The target was a pyridoxamine 5'-phosphate oxidase N-terminal domain-containing protein from a Betaproteobacteria bacterium.

Target sequence: MKEPSAARAAELLRRCKVAALGTVHHGAPSVSMVPYAIIEDPLAFVVLVSTLSAHTKEMLEDPNVALMIMEPETGTKPPHTLARVSMQGRAEPISQGDPRFGAARAAYSARFPDMVGLFELGDFTLFAIAPATVRVIAGFAQAASITPASIARSVRHAGQ

Starting binder, a 63-residue minibinder: SAPAGETPEERAERERLLKLLRRLLRPFAPPEEIEALADEFVQAPDAREAYKRIAHRVVKDYH

In silico complex, binder last:
Amino acid sequence: MKEPSAARAAELLRRCKVAALGTVHHGAPSVSMVPYAIIEDPLAFVVLVSTLSAHTKEMLEDPNVALMIMEPETGTKPPHTLARVSMQGRAEPISQGDPRFGAARAAYSARFPDMVGLFELGDFTLFAIAPATVRVIAGFAQAASITPASIARSVRHAGQ
Amino acid sequence: SAPAGETPEERAERERLLKLLRRLLRPFAPPEEIEALADEFVQAPDAREAYKRIAHRVVKDYH
């Protein structure tokens, strides 16, 4: 039951390249768009963000974030049927000394090869967003809450 | 062309950064603007400084 939803979620997360990012500043929410990559063991969503942007400053002050990944809206199906994954999680910066840095840089560069030059700028920082709660809507009447462990397993299977 | 007195290592780094710069600018600028920015980069005496300055000018909308 939840395993088909986790597999659908994992496929979507692997296929899609952009997320809506929710950040908080003194109780006020903001939403922005971020490209993302995936690292595993443990599962995290990797974003490369400017130190000058509002969402970067907000994540440094308050690591509580949300992500929403949705299939592309093409106008051909009812909006409530669009497959999507929503999650709450925590964001932390990945410095060059972090043991995850190599994997995070490699994953981001593989997904966005034209953007590798951002790493030469010095004012872009990798963040890892670790999911805490995951909600999947896979289509009509197909909504489920999924544990981080279950989605991590399904993401690993989809990457094989 | 390359600054006078440039070592082979400095030229290789300039060529590497130019390739990265062209690739980075491609989604953000038309070909004629990329050409102009590449020319600005090649003329600069400090390749790394020029790379950061030119790239930041174009990609700041990532904020």

The site centred on a helical stretch of the target from Pro113 to Glu120, followed by Leu121, Asp123 and Phe124, with Ser50, Leu52 and Ser53 nearby. The binder met it with helices 1 and 3. All structures and binding outcomes here came from computation, not experiment. Each step edited the best binder so far, called the template.

## Step 1: positions 23 and 55

Arginine 23 to asparagine with alanine 55 to valine, versus the template: about equivalent in predicted binding. Asn23 lost arginine's hydrogen bond to the target's Pro113 backbone but still touched Asp114. Val55 rested on the target's Leu121, as alanine had, and binder Arg48 gained a hydrogen bond to the Glu120 backbone. Neither edit was kept.

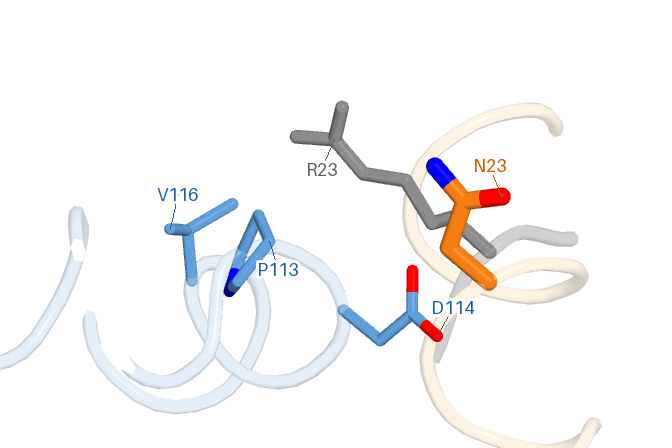
Arginine 23 to asparagine near Pro113, Asp114 and Val116, with the old side chain gray, the new one orange and target residues blue. These views use one predicted model apiece and draw its polar contacts as dashes; the text follows the consensus of the predictions, so the two can differ.

## Step 2: positions 26, 48 and 52

Incorporating arginine 26 to aspartate, arginine 48 to threonine and lysine 52 to glutamate was predicted to reduce affinity sharply. No reliable pose emerged. The arginines had formed salt bridges with the target's Asp114 and Glu120, while Lys52 had lain against Leu121. Making the binder more negative probably suited this acidic site poorly, though no edit was tested alone.

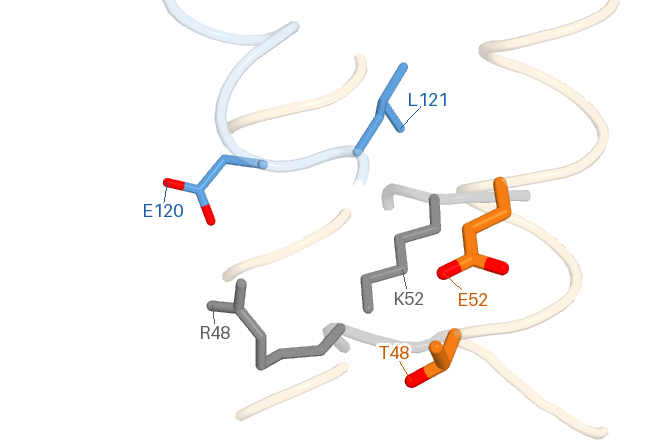
Lysine 52 to glutamate and arginine 48 to threonine near Glu120 and Leu121.

## Step 3: positions 27, 51 and 59

Consider proline 27 to glutamine, tyrosine 51 to phenylalanine and valine 59 to isoleucine. Together they helped predicted binding and made the new template. Gln27 kept proline's contact with the target's Met115 and added a hydrogen bond to Asp114. Phe51 gave up tyrosine's hydrogen bond to the Gly117 backbone but still covered Gly117, Glu120 and Leu121. Ile59, like valine, touched Phe124. The credit could not be divided.

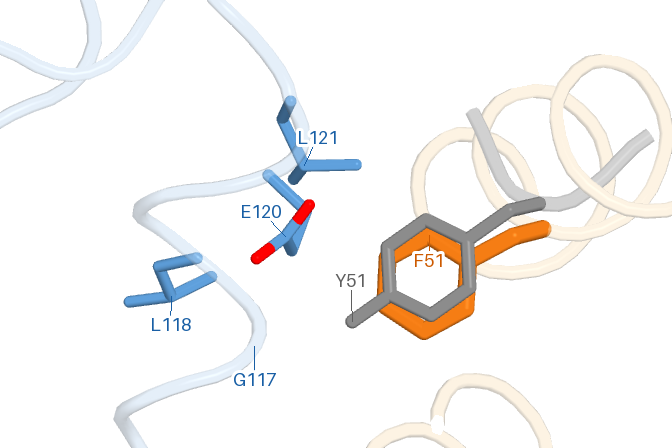
Tyrosine 51 to phenylalanine near Gly117, Leu118, Glu120 and Leu121.

## Step 4: position 24

Leucine 24 to serine versus the template: far weaker predicted binding. Leucine had nestled against the target's Met115 and Leu118, whereas the serine variant could not be placed with confidence. A small polar side chain presumably left this hydrophobic patch unfilled.

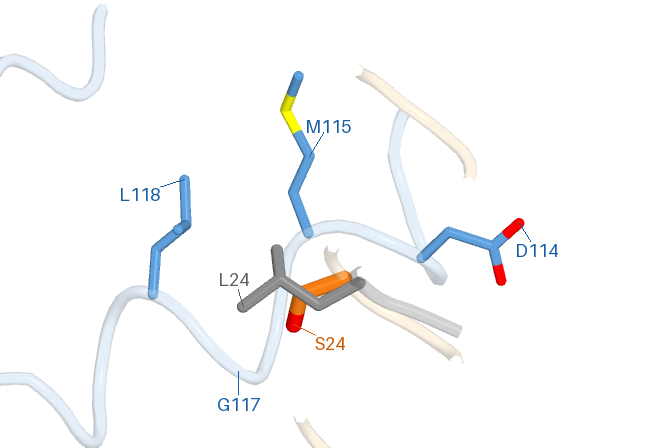
Leucine 24 to serine near Asp114, Met115, Gly117 and Leu118.

## Step 5: position 63

Incorporating histidine 63 to leucine was predicted to boost affinity, and the edit joined the template. At the binder's C-terminal tail, histidine had made no lasting contact. Leucine reached the target's Ser50, Leu52 and Phe124, apparently extending the interface onto a largely nonpolar patch.

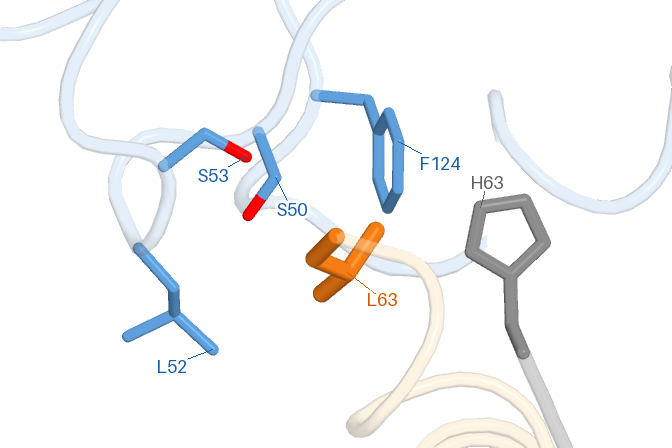
Histidine 63 to leucine near Ser50, Leu52, Ser53 and Phe124, with the old binder laid onto the new pose.

## Step 6: position 23

Take arginine 23 to serine. It hardly changed predicted binding, so the template stood. Arginine had touched the target's Pro113 and formed a salt bridge with Asp114, while serine merely lay against Asp114. That bridge seemed dispensable, perhaps because binder Arg26 could pair with the same aspartate.

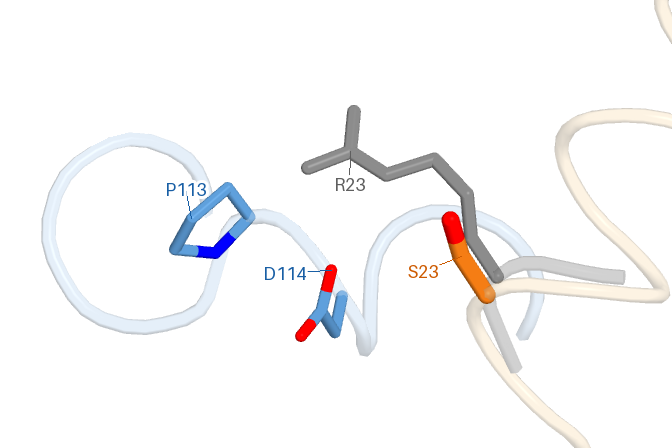
Arginine 23 to serine near Pro113 and Asp114.

## Step 7: positions 20, 24 and 55

Leucine 20 to glutamate, leucine 24 to valine and alanine 55 to serine, versus the template: much weaker predicted binding, with no dependable pose. Leu20 had touched the target's Gly117 and Glu120, Leu24 its Met115 and Leu118, and Ala55 its Leu121. The edits plausibly eroded nonpolar packing while bringing a negative charge close to Glu120.

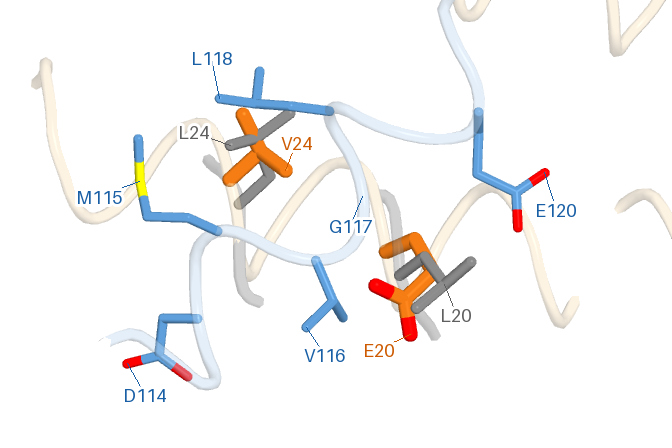
Leucine 24 to valine and leucine 20 to glutamate along the target's Asp114 to Leu118 and Glu120.

## Step 8: positions 23 and 52

Incorporating arginine 23 to lysine and lysine 52 to glutamate was predicted to raise affinity, and both were carried forward. Lys23 touched the target's Asp114 without arginine's salt bridge or Pro113 contact, and Glu52 lay on Leu121 as lysine had. Binder Leu24 gained contact with Gly117, but Gln27 lost Met115 and Leu63 lost Phe124. These shifts did not clearly explain the gain. They did suggest that Glu52 alone had not caused the loss in step 2.

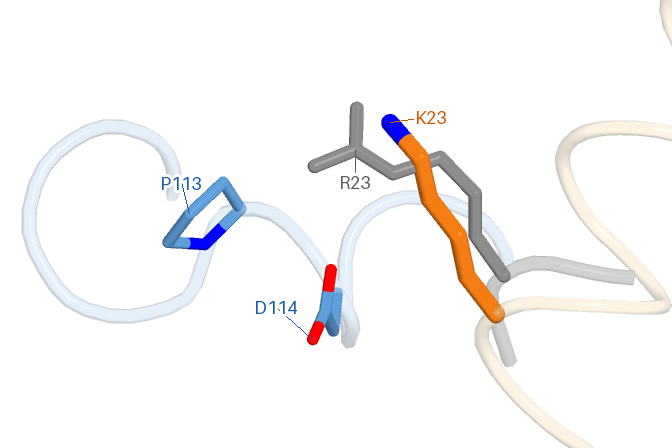
Arginine 23 to lysine near Pro113 and Asp114.

## Step 9: positions 24, 27 and 63

Consider leucine 24 to tryptophan, glutamine 27 to methionine and leucine 63 to histidine. They badly hurt predicted binding and left the pose uncertain. Tryptophan may have been too bulky for leucine's place against the target's Met115, Gly117 and Leu118. The set also replaced Gln27 beside Asp114 and undid the helpful edit from step 5.

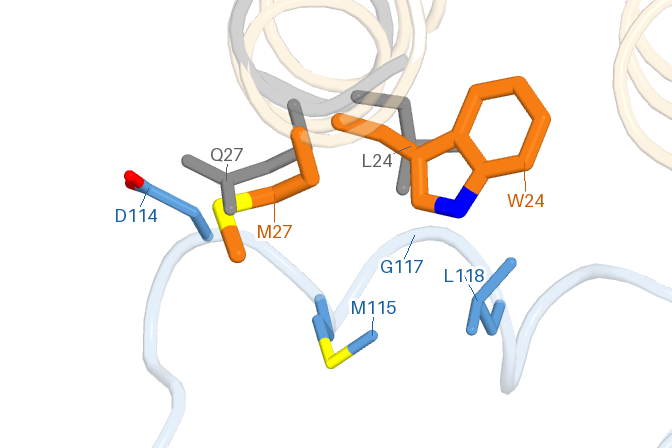
Leucine 24 to tryptophan and glutamine 27 to methionine near Asp114, Met115, Gly117 and Leu118.

## Step 10: positions 16 and 20

Arginine 16 to asparagine with leucine 20 to isoleucine, versus the template: far weaker in prediction. Asn16 lost the salt bridge to the target's Glu120. Ile20 only grazed Gly117, where leucine had covered both Gly117 and Glu120. Binder Arg26 also lost its bridge to Asp114, and Glu52 came near the like-charged Asp123. Small packing gains elsewhere apparently could not compensate.

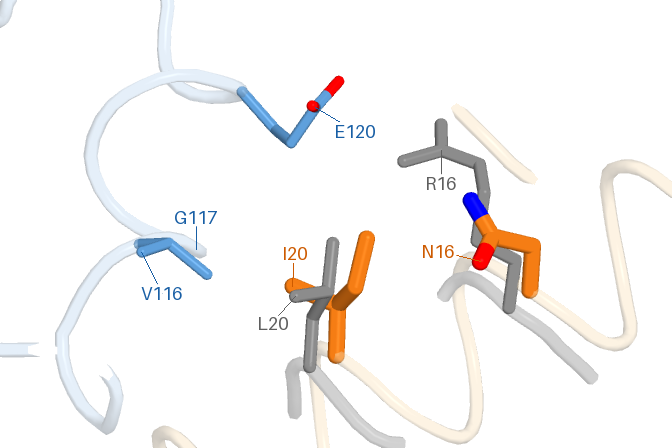
Leucine 20 to isoleucine and arginine 16 to asparagine near Val116, Gly117 and Glu120.

## Step 11: positions 27, 48 and 51

Incorporating glutamine 27 to isoleucine, arginine 48 to methionine and phenylalanine 51 to threonine was predicted to cut affinity steeply. Ile27 added contact with the target's Met115, but Met48 lost arginine's salt bridge and backbone hydrogen bond to Glu120. Thr51 kept only Leu121, leaving Gly117 and Glu120. Binder Glu52 and Leu63 found new backbone hydrogen bonds, yet the losses around Glu120 probably outweighed them.

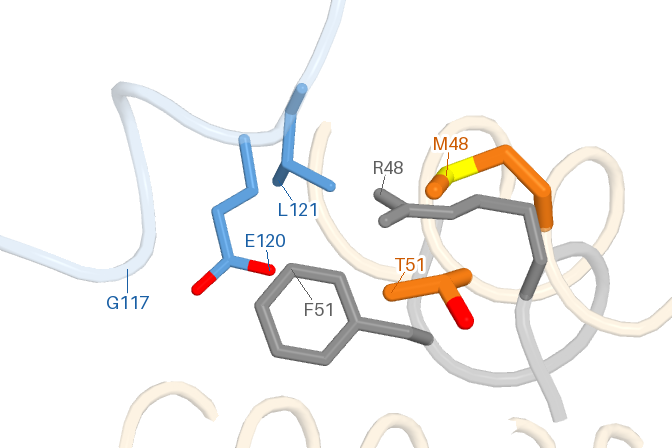
Phenylalanine 51 to threonine and arginine 48 to methionine near Gly117, Glu120 and Leu121.

## Step 12: positions 16 and 27

Take arginine 16 to aspartate with glutamine 27 to methionine. The pair hurt predicted binding. Met27 stayed on the target's Asp114 and added Met115, while Asp16 made no stable contact. Losing the salt bridge to Glu120 was the likelier cause, since an aspartate cannot pair with another negative charge.

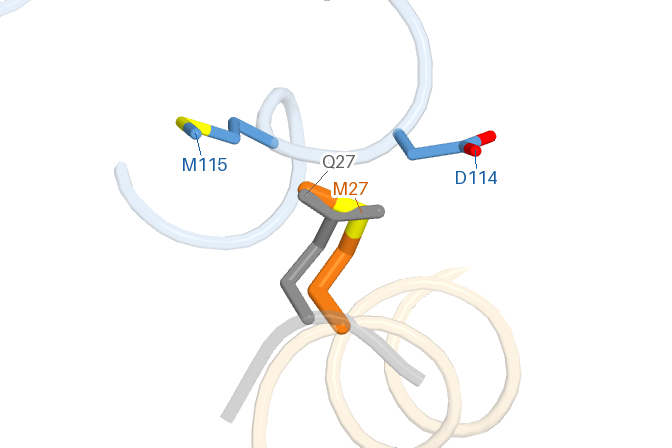
Glutamine 27 to methionine near Asp114 and Met115.

## Step 13: position 56

Histidine 56 to asparagine versus the template: weaker predicted binding. Histidine had leaned on the target's Leu121 and Asp123 and hydrogen-bonded to the latter. Asparagine only brushed Leu121. Although also a hydrogen-bond donor, it seemed to lack the ring's reach and packing surface.

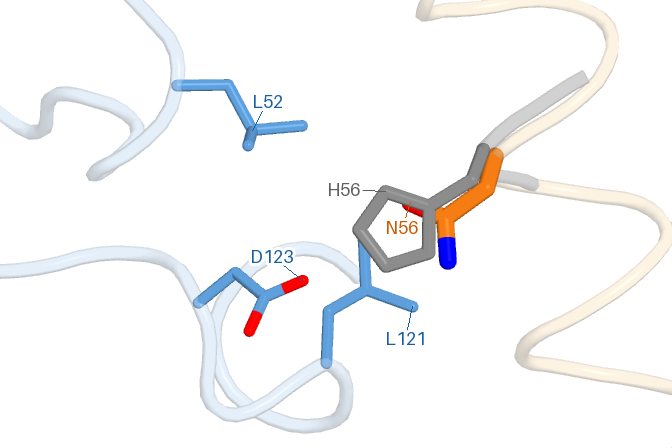
Histidine 56 to asparagine near the target's Leu52, Leu121 and Asp123.

## Step 14: positions 17 and 24

Incorporating leucine 17 to methionine and leucine 24 to valine was predicted to lower affinity. Met17 lost leucine's contact with the target's Glu120. Val24 retained Gly117 and Leu118 but not Met115, probably because it was shorter. Either loss could have mattered.

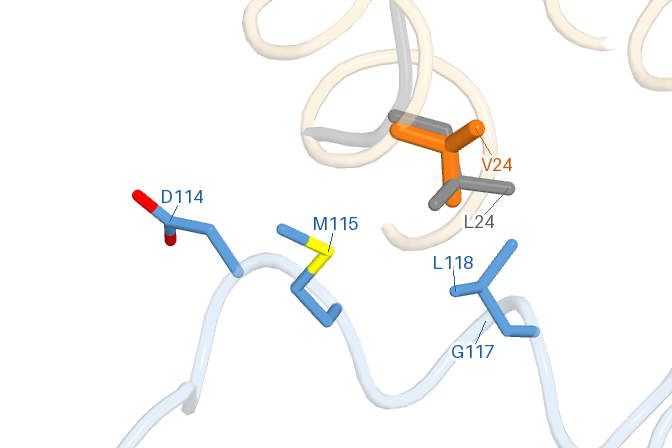
Leucine 24 to valine near Asp114, Met115, Gly117 and Leu118.

## Step 15: position 55

Consider alanine 55 to tryptophan. It greatly hurt predicted binding. Tryptophan added the target's Leu118 and Phe124 to alanine's Leu121 contact, but binder Arg26 lost its bridge to Asp114 and His56 came off Leu121. With valine tolerated in step 1, this suggested limited room: the large ring gained contacts by disturbing the wider fit.

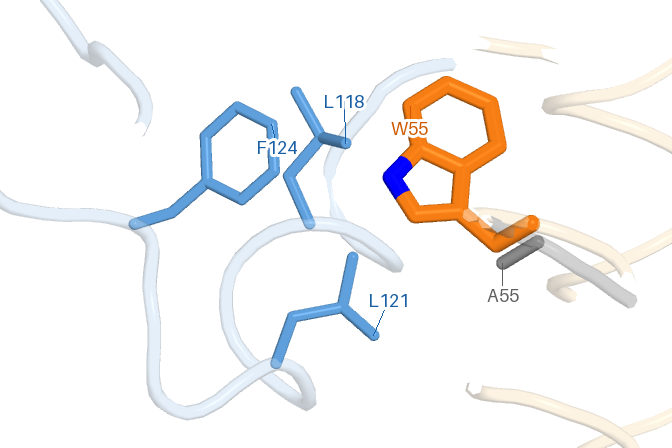
Alanine 55 to tryptophan near Leu118, Leu121 and Phe124.

## Step 16: positions 24 and 51

Leucine 24 to isoleucine with phenylalanine 51 to glutamine, versus the template: far weaker predicted binding, without a trustworthy pose. Both original residues had touched the target's Gly117, with Leu24 also on Met115 and Leu118, and Phe51 on Glu120 and Leu121. Changing one's branching and making the other polar may have disrupted the interface's centre.

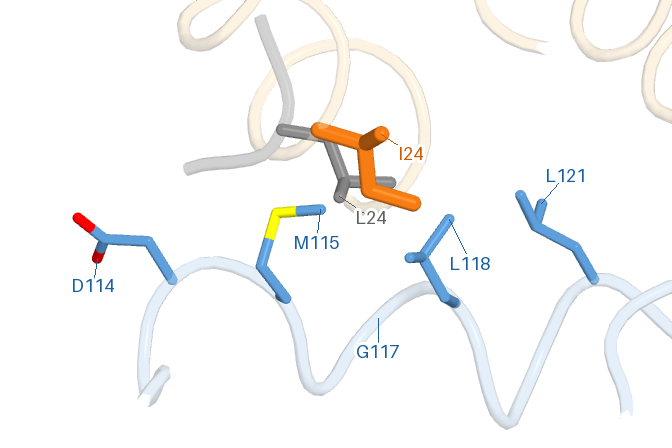
Leucine 24 to isoleucine near Asp114, Met115, Gly117, Leu118 and Leu121.

## Step 17: positions 16, 20 and 28

Incorporating arginine 16 to histidine, leucine 20 to methionine and phenylalanine 28 to methionine was predicted to reduce affinity. His16 offered the target's Glu120 a hydrogen bond in place of a salt bridge. Met20 kept Gly117 but traded Glu120 for Val116, and Met28 stayed on Met115. A looser hold on Glu120 may have been responsible, along with binder Glu52 approaching the negative Asp123.

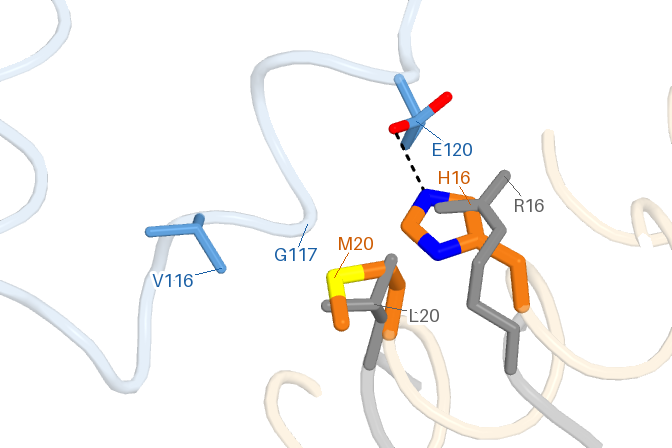
Leucine 20 to methionine and arginine 16 to histidine near Val116, Gly117 and Glu120.

## Step 18: positions 27, 28 and 51

Take glutamine 27 to alanine, phenylalanine 28 to leucine and phenylalanine 51 to tryptophan. They severely hurt predicted binding. Ala27 scarcely reached the target's Asp114, while Leu28 and Trp51 kept their predecessors' partners. However, binder Leu24 lost Met115 and Gly117, and Leu17 lost Glu120. The larger ring may have pushed helix 1 away, though it was not tested alone.

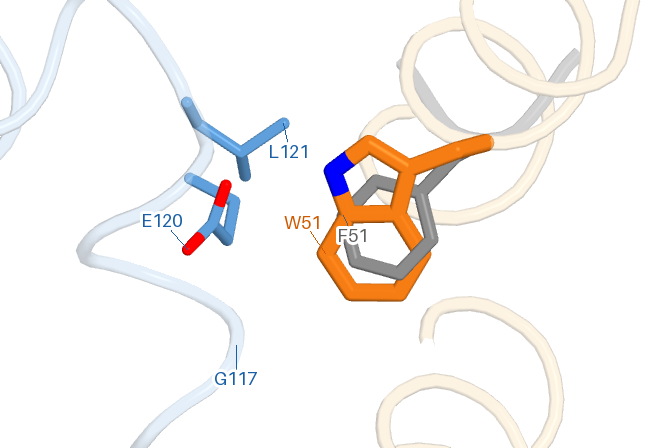
Phenylalanine 51 to tryptophan near Gly117, Glu120 and Leu121.

## What the predictions favored

The best design was the template from step 8, carrying Lys23, Gln27, Phe51, Glu52, Ile59 and Leu63. It had a confidently modelled interface and was predicted to bind far better than the start.

Final binder: SAPAGETPEERAERERLLKLLRKLLRQFAPPEEIEALADEFVQAPDAREAFERIAHRVIKDYL

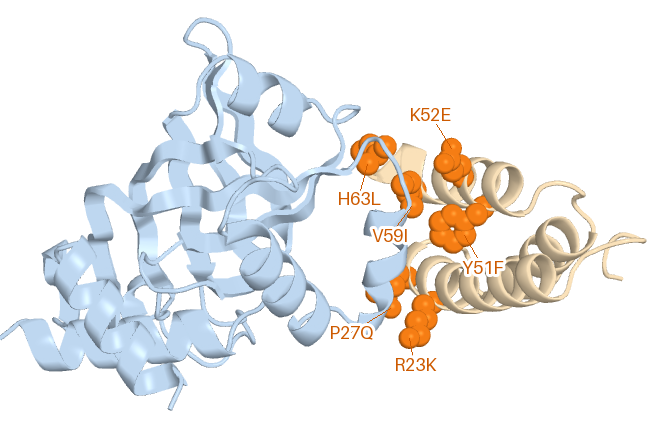
The final complex, with the target pale blue, the binder pale orange and side chains that differ from the start as orange spheres.

The predictions favored a snug nonpolar centre: binder Leu24 against the target's Met115, Gly117 and Leu118, flanked by Leu20 and Phe51. Every variant that replaced Leu24 fared worse, although only serine was tested alone. Position 55 suited a small side chain against Leu121, and leucine at 63 extended the interface to the target's Ser50 and Leu52.

Around that centre, they favored partners for the target's acids: Arg16 and Arg48 for Glu120, Arg26 for Asp114 and His56 for Asp123. The evidence for these arginines came only from combined edits. Position 23 was forgiving, and position 52 accepted either charge.

The changes to avoid were small or polar replacements in the centre, tryptophan where space was tight, and losing positive charge beside Glu120.